FtsE is the ATP-binding subunit of the bacterial cell division complex FtsEX. The site in question is a patch of helices and loops where hydrophobic side chains lie among several arginines and a glutamate.

The target sequence is: MNPAKNESRIIVDLVKVSKTYHPDIHAVSDVSLSVNRGEILFLTGRSGAGKTTILHLLNRIESPDKGVVEVAGQDLGKLSQGKMQKLRRSIGVAYQDFKLLPNRSVAQNIAIAMEVTYTRPSTIRARTRDILQRLGLEDKYHTPTSELSRGEQQRVTIARAVAGQPQLILTDEPTGNLDHETTVLVMDFLHHCNKKGATIIIATHDESIYRQTDHRVIELRAGRIVNGDPVPDDTRRHDPATTEETDNADT

The starting design is a 65-residue minibinder: MKKLSKDKQEYLLDLQKYAAEEYFLDIEPPKIETEEEVYKFADKYAKDSDFGKYFKKIILEIARR

A model of the two together, with the target as the first chain:
């Protein structure tokens, strides 16, 4: 038994990661970033700064040209397709491209994410109702998603991404189609998921959601980290009572 | 050979497309029109991966509802 391997505080670990797209787009250059379990982390920067590429690397849509991407203690470069598919069941992803089922209701779009996790029908109904209430969509339960506004569709996409209670939630511009009041609603919902134990990475250029946050903000520019604390110092997050460092999460 | 309702055929296709996109399955989702085809294609998924064995159970359960 190795005490150093009982638990890991780090759920995401990028080590000197680079990714170049042909012909010569250096989307990510020498990025090292660690994210703790149960953390909310803002990944910021302008369009084209590398935010979406980082999310794609974390779900192995893309593989790095250099460096190592580790998620939930597993080197993604070494996982078989079947093990990666299993890992993806614990990752919820809300991309900018909604890909909703347009002829299915809001409830059906959310339920399908739980069907693939073999969730009981009564649990599906209860979670769907709770999620929709929190996202201000309860009156849309039976509404086909083709009849929704873009902001409503975006909230359904987020609802579906979290429905299976993933340990890691990746969101790409989750408030990009929303007015201020609805932005607050979505951010409160994501904080609720985080309080239940989820780790959340929010890729955004909307300063209003991170300007006064206590959570880590990592700024990307031209594929490089230019601001923030990409590898957190445990002593900064705790008073000295826990100075003996182990591999256990201590956040 | 018992034909599935049209709504169930469409839902099984939607489910397969969703799973293929979310889990990056390298199988073009087949059109499943009969109960016998459910078993055939569920077995195909189960032979491809550990997730496929899991997904087989899901497909069979939904087809029987």
């Amino acid at each position: 038994m190795n005490p150093a391997k009982n638990e890991s505080r780090i759920i995401v670990d990028l080590v000197k990661v680079s990714k170049t797209y042909h012909p010569d787009i250096h989307a990510v250059s020498d990025v090292s970033l660690s994210v703790n379990r149960g953390e909310i982390l803002f990944l910021t920067g302008r369009s084209g700064a590398g935010k979406t590429t980082i999310l794609h690397l974390l779900n192995r849509i893309e593989s790095p040209d250099k460096g190592v991407v580790e998620v939930a203690g597993q080197d993604l470069g070494k996982l078989s397709q079947g093990k990666m598919q299993k890992l993806r069941r614990s990752i919820g992803v809300a991309y900018q491209d909604f890909k909703l089922l347009p002829n299915r209701s809001v409830a059906q779009n959310i339920a399908i994410a739980m069907e693939v996790t073999y969730t009981r029908p009564s649990t599906i109904r209860a979670r769907t109702r709770d999620i929709l209430q929190r996202l201000g969509l309860e009156d849309k339960y039976h509404t086909p998603t083709s009849e929704l506004s873009r902001g409503e569709q975006q909230r359904v996409t987020i609802a579906r991404a979290v429905a299976g209670q993933p340990q890691l939630i990746l969101t790409d511009e989750p408030t990009g189609n929303l007015d201020h009041e609805t932005t607050v609603l979505v951010m409160d919902f994501l904080h609720h998921c985080n309080k239940k134990g989820a780790t959340i990475i929010i890729a955004t250029h909307d300063e209003s959601i991170y300007r006064q946050t206590d959570h880590r903000v990592i700024e990307l520019r031209a594929g490089r980290i230019v601001n923030g604390d990409p590898v957190p110092d445990d002593t900064r997050r705790h008073d000295p009572a826990t100075t003996e460092e182990t591999d256990n999460a201590d956040t | 050979m018992k034909k599935l309702s049209k709504d169930k055929q469409e839902y099984l296709l939607d489910l397969q497309k969703y799973a293929a996109e979310e889990y990056f399955l390298d199988i073009e989702p087949p059109k499943i029109e009969t109960e016998e085809e459910v078993y055939k294609f569920a077995d195909k998924y189960a032979k491809d991966s550990d997730f496929g064995k899991y997904f087989k159970k899901i497909i069979l359960e939904i087809a029987r509802r």

Every complex described here is a computed model, and every binding outcome is predicted from those models rather than measured.

At the start, the binder's first helix runs past target R104, L101 and I112 toward Q85 and R88, while its third helix covers the target stretch from E115 to Y118. Each candidate is made from the best design so far, which I'll call the baseline, and compared with it.

The first candidate, E61G, seems to do nothing to predicted binding. Binder E61, in the third helix, rests against target Y118, and glycine keeps no steady contact there. The glutamate apparently contributes little on balance, and the baseline stays.

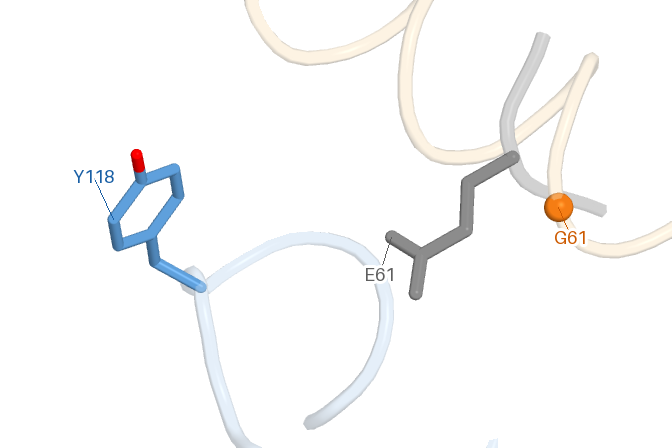
E61G beside target Y118, with the old side chain in gray, the new residue in orange and the target in blue. In every panel, a dashed line is a polar contact in that particular model; only those that persist from model to model count as bonds in the text.

If L15W/F24W/Y54F is introduced, the prediction is weaker binding. In the baseline, binder L15 touches target I112, F24 lies against target I61 and R88, and Y54 hydrogen-bonds to the backbone of target T117 and Y118. The variant cannot be placed on the target with confidence. The tryptophans may be too bulky, but no single mutation can be blamed.

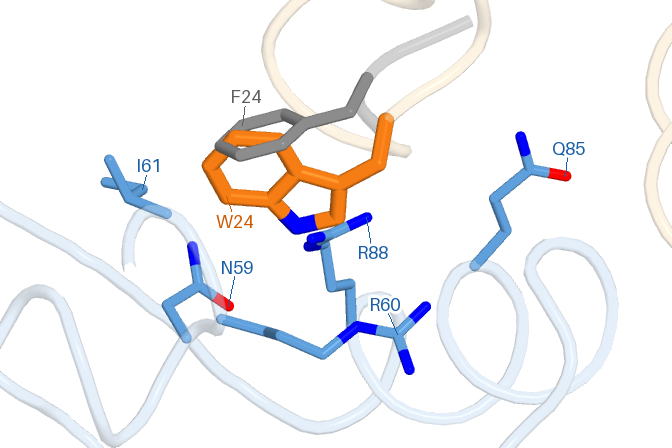
F24W, with the variant overlaid on the earlier pose, near target R60, I61, Q85 and R88.

Given I58T, the candidate is expected to far surpass the baseline in binding FtsE. Binder I58, in the third helix, sits against target E115, V116 and Y118. Threonine still touches E115 and adds hydrogen bonds to the backbone of E115 and Y118. Its hydroxyl probably satisfies polar backbone groups that isoleucine can only cover. Binder Y11 and L15 also gain contact with target E115 and V116, respectively. I58T is carried forward.

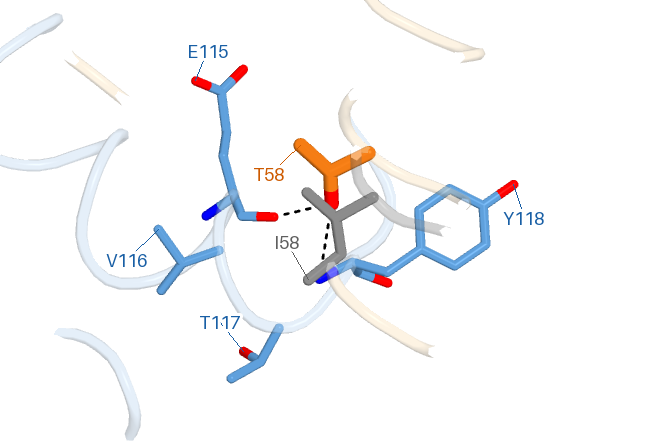
I58T with target E115, V116, T117 and Y118.

The Y54F change appears to leave predicted binding where it is. Either ring, projecting from the third helix, leans on target R89, T117 and Y118, so the tyrosine hydroxyl looks dispensable in this background. The baseline keeps Y54.

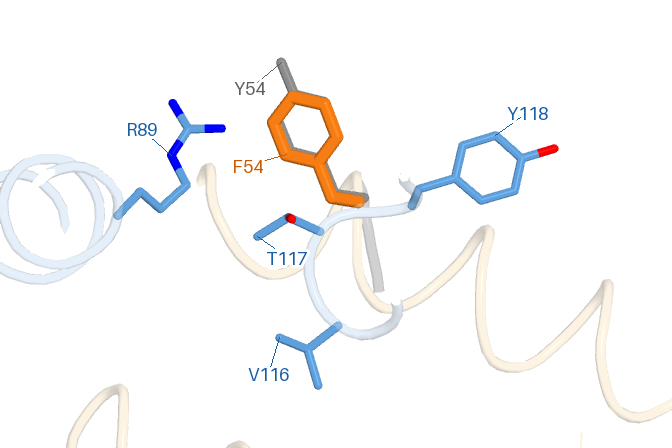
Y54F with target R89, V116, T117 and Y118.

With F24P, the computed verdict is no real change. In the loop after the first helix, proline gives up the ring's contact with target I61, but retains the R88 contact and the backbone hydrogen bond to Q81, and adds one to Q85. These gains and losses may cancel, and the mutation is not kept.

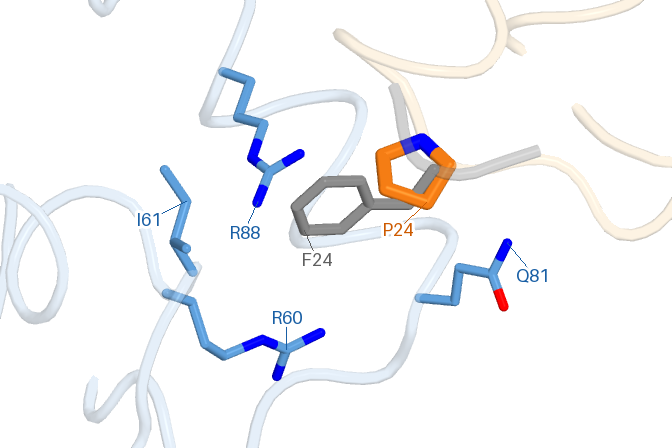
F24P with target R60, I61, Q81 and R88.

Given Y18I, binding is expected to fall far short of the baseline. Binder Y18 reaches from the first helix to target I112, A113, V116 and R160. Isoleucine keeps A113 and V116 and picks up L101, but loses I112 and R160, while the salt bridge from binder E21 to target K99 also goes. A short, branched side chain probably cannot span this patch as the ring does.

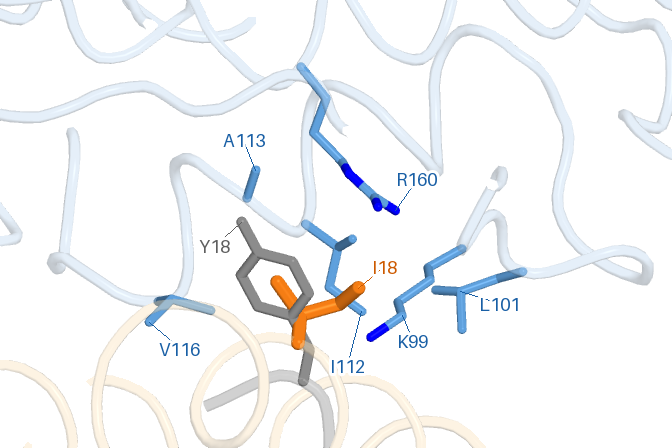
Y18I with target L101, I112, A113, V116 and R160.

The Y23E change seems to hurt predicted binding badly. Binder Y23, at the end of the first helix, lies across target Q85, R88 and R89, with a backbone hydrogen bond to Q85. Glutamate engages only R88, and neighboring binder residues lose backbone hydrogen bonds. It does form a salt bridge, but that appears to be a poor trade for a broad aromatic surface.

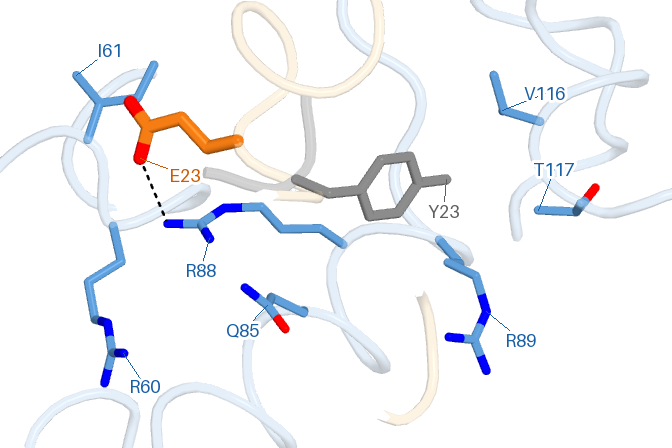
Y23E with target Q85, R88, R89 and V116.

If E61R is introduced, binding is predicted to improve. In this baseline, binder E61 sits close to target E115, negative against negative. Arginine forms a salt bridge there, lies along target Y118 and P121, and hydrogen-bonds to the T119 backbone. Removing the charge with glycine made no difference in the starting design, so the added contacts probably matter as well as the relief of repulsion. E61R joins the baseline.

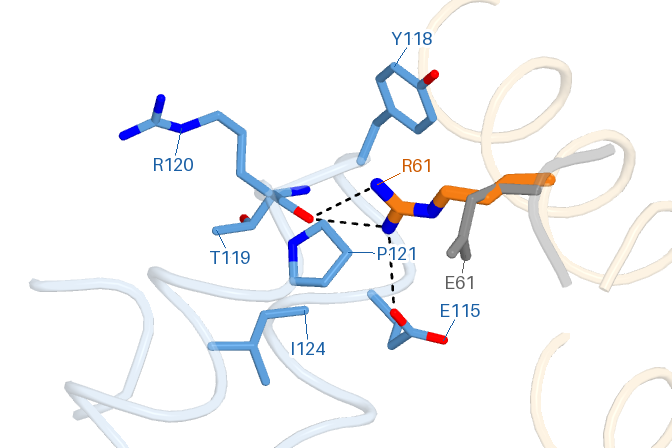
E61R with target E115, Y118, T119 and P121.

Given E22N/F24G/Y54D, the candidate is expected to bind better than the baseline. Binder D54 keeps contact with target T117 and Y118 and makes a salt bridge to R89, which also gains a backbone hydrogen bond from binder D50. Meanwhile, binder N22 only grazes target R88, and G24 gives up the ring's contacts with target R60, M84 and R88. The new charge pair is a plausible explanation, though this candidate cannot separate the effects. All three mutations are carried forward.

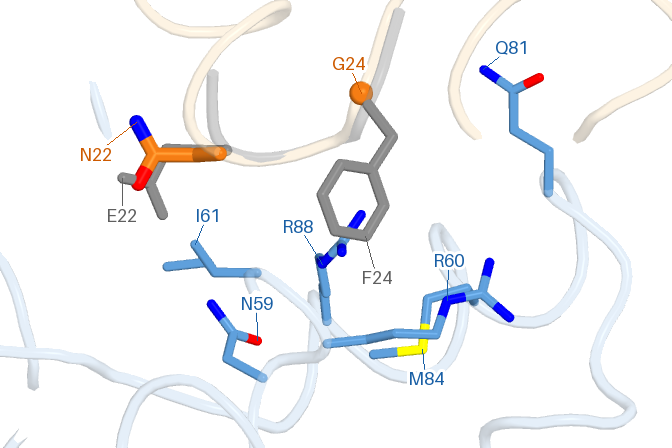
F24G and E22N with target R60, Q81, M84 and R88.

The N22E reversal seems to make no difference in the models. Either side chain, near the end of the first helix, just brushes target R88. That suggests E22N contributed little to the previous gain, but the baseline retains N22.

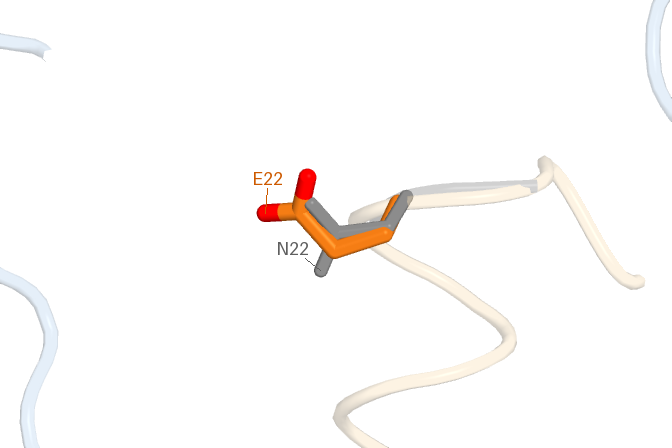
N22E, with no target residue close enough to be drawn.

If L25I is introduced, the predicted result is essentially unchanged binding. This loop leucine skims target Q81 and Q85, and isoleucine skims only Q85, so there is probably little to gain or lose by swapping isomers. L25 stays.

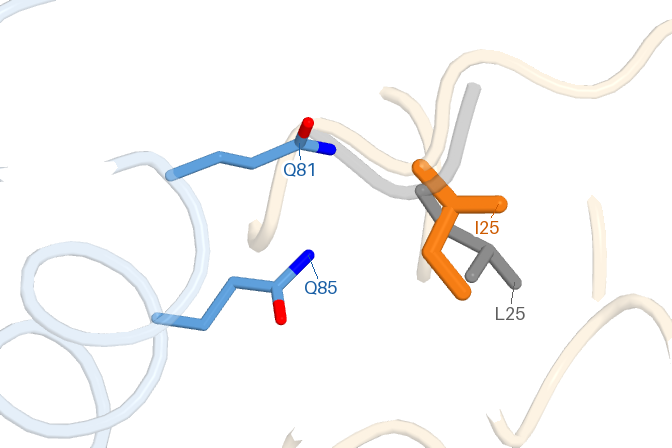
L25I with target Q81 and Q85.

With Y23L, the candidate is expected to trail the baseline by a wide margin. Leucine still touches target R88 and V116 but loses the tyrosine's hold on Q85 and R89, and binder D50 loses its backbone hydrogen bond to R89. Hydrophobicity alone does not appear to be enough here.

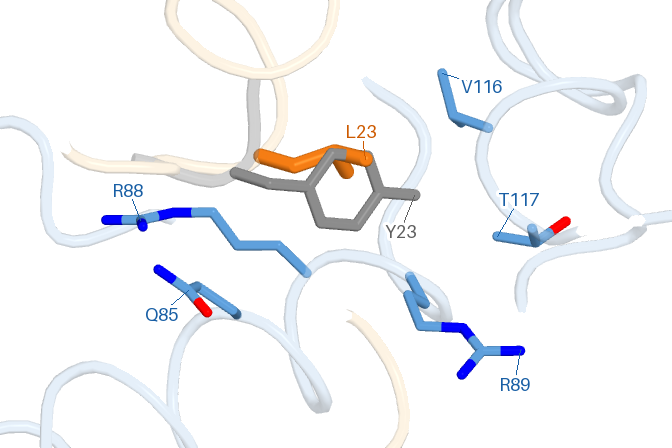
Y23L with target Q85, R88, R89 and V116.

The Y23Q change also looks very damaging to predicted binding. Glutamine makes only glancing contact with target Q85, R88 and R89, and the bond from binder D50 again disappears. With charged, aliphatic and polar replacements all faring poorly, the likely requirement is the ring's size and flat shape.

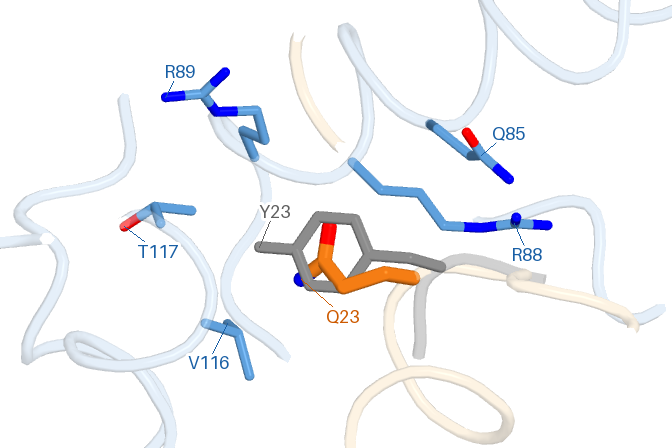
Y23Q with target Q85, R88, R89 and V116.

If G24F is introduced, the computed verdict is an improvement. The restored ring settles against target R60, M84 and R88, and the backbone hydrogen bond to Q81 remains. Binder N22 now hydrogen-bonds to target R88, and binder L15 regains target V116. The earlier triple mutation therefore probably succeeded despite F24G, which, together with the N22E result, points to Y54D. F24 returns to the baseline.

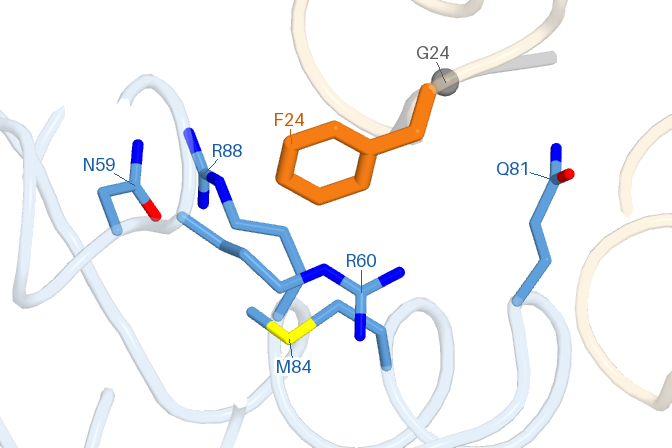
G24F with target R60, Q81, M84 and R88.

Given F55Y, binding is expected to be much weaker than the baseline's. Both rings, in the third helix, touch target V116, although binder N22 loses its side-chain contacts with target R88. The contacts do not really explain so large a drop. One possibility is that the added hydroxyl is buried without a partner.

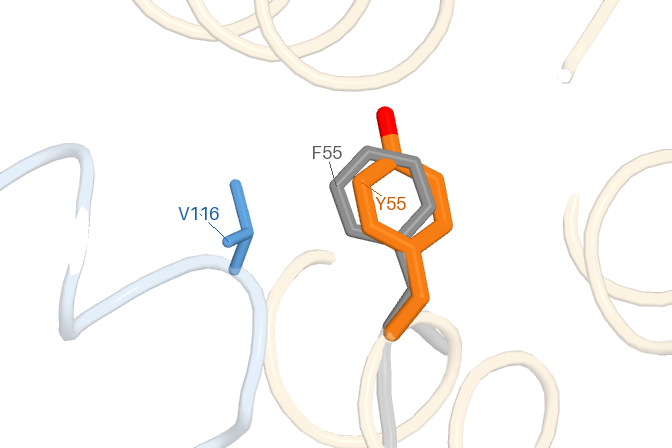
F55Y with target V116.

The S49N change seems to weaken modelled binding. Binder S49, in the loop before the third helix, hydrogen-bonds to target Q85, whereas asparagine hardly engages G82 or Q85. Binder N22 also lets go of target R88. Asparagine can make hydrogen bonds too, but its longer side chain presumably has unsuitable geometry for this one.

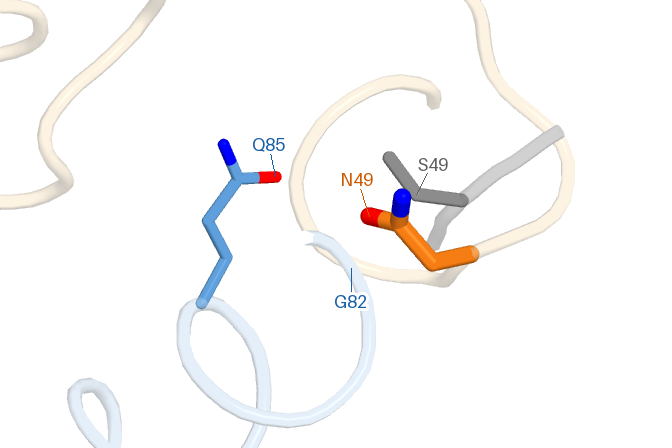
S49N with target G82 and Q85.

If N22E/F51I/D54Y is introduced, the prediction is a large loss of binding. Binder E22 keeps only a backbone hydrogen bond to target R88. In the third helix, I51 touches target Q85 and R89 but loses V116 and T117, and Y54 forfeits the salt bridge to target R89. New salt bridges from binder D50 and R61 apparently do not compensate. N22E was neutral earlier, but N22 was scarcely engaged then, so any of the three could contribute.

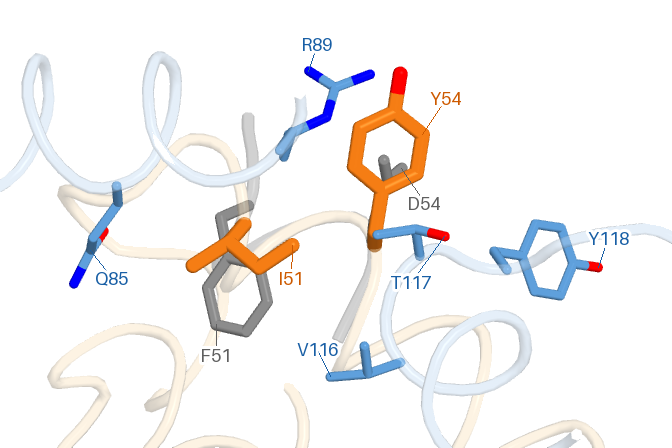
F51I and D54Y with target Q85, R89, V116, T117 and Y118.

Given L25Y/K57F/T58V, the candidate is expected to fall far below the baseline in binding. Binder Y25 gains a hydrogen bond to target N59 and contacts with I61 and R88, while binder N22 loses R88. Binder F57 rests on target Y118, as the lysine does. V58 resembles threonine in shape but cannot hydrogen-bond to the backbone of target E115 and Y118. That loss fits the I58T result, although T58V is not tested alone.

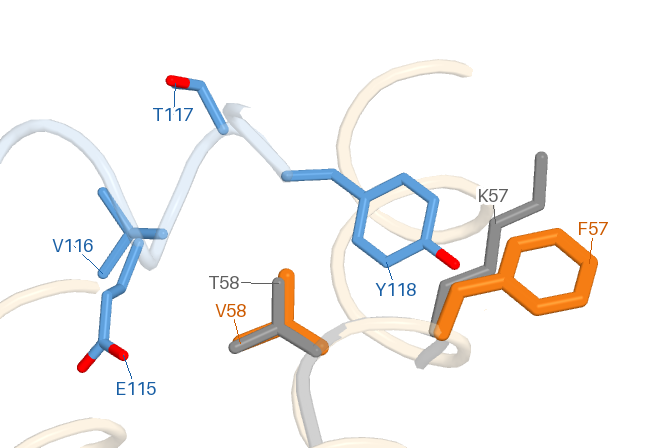
T58V and K57F with target E115, V116, T117 and Y118.

The best design overall is the baseline reached with G24F. It differs from the start by E22N/Y54D/I58T/E61R, has a confidently modelled interface, and is predicted to bind far better.

Its sequence is: MKKLSKDKQEYLLDLQKYAAENYFLDIEPPKIETEEEVYKFADKYAKDSDFGKDFKKTILRIARR

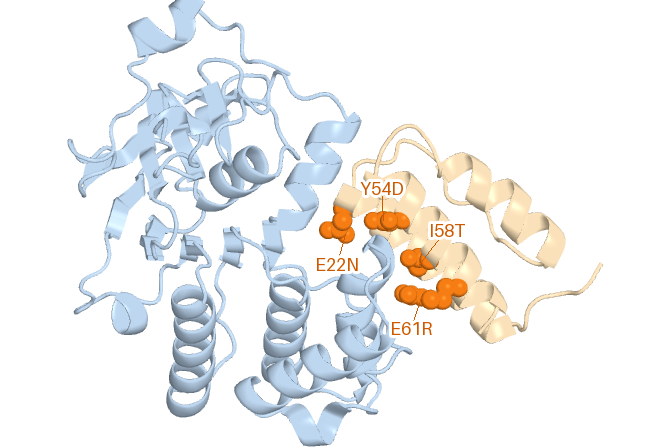
The whole final complex, with the target in pale blue, the binder in pale orange and the side chains that differ from the start as orange spheres.

For a binder to this site, the predictions favor aromatic rings at binder positions 18 and 23, the first spanning target I112, A113, V116 and R160, the second lying across target Q85, R88 and R89. Phenylalanine is preferred to glycine at 24, although proline matches it in an earlier background. The best model also has binder L15, F51 and F55 around target V116, and binder D7 and D14 paired with target R104, though those salt bridges are never tested directly.

Around that core, the predictions favor polar side chains matched to their neighbors: threonine at 58 for the target backbone at E115 and Y118, arginine at 61 near target E115 and T119, serine at 49 for target Q85, and probably aspartate at 54 for target R89. Binder positions 22 and 25 tolerate modest swaps when they are making little contact. The models argue against replacing the rings at 18 or 23 with smaller side chains, adding a hydroxyl at 55, lengthening 49 to asparagine, or leaving 58 purely hydrophobic.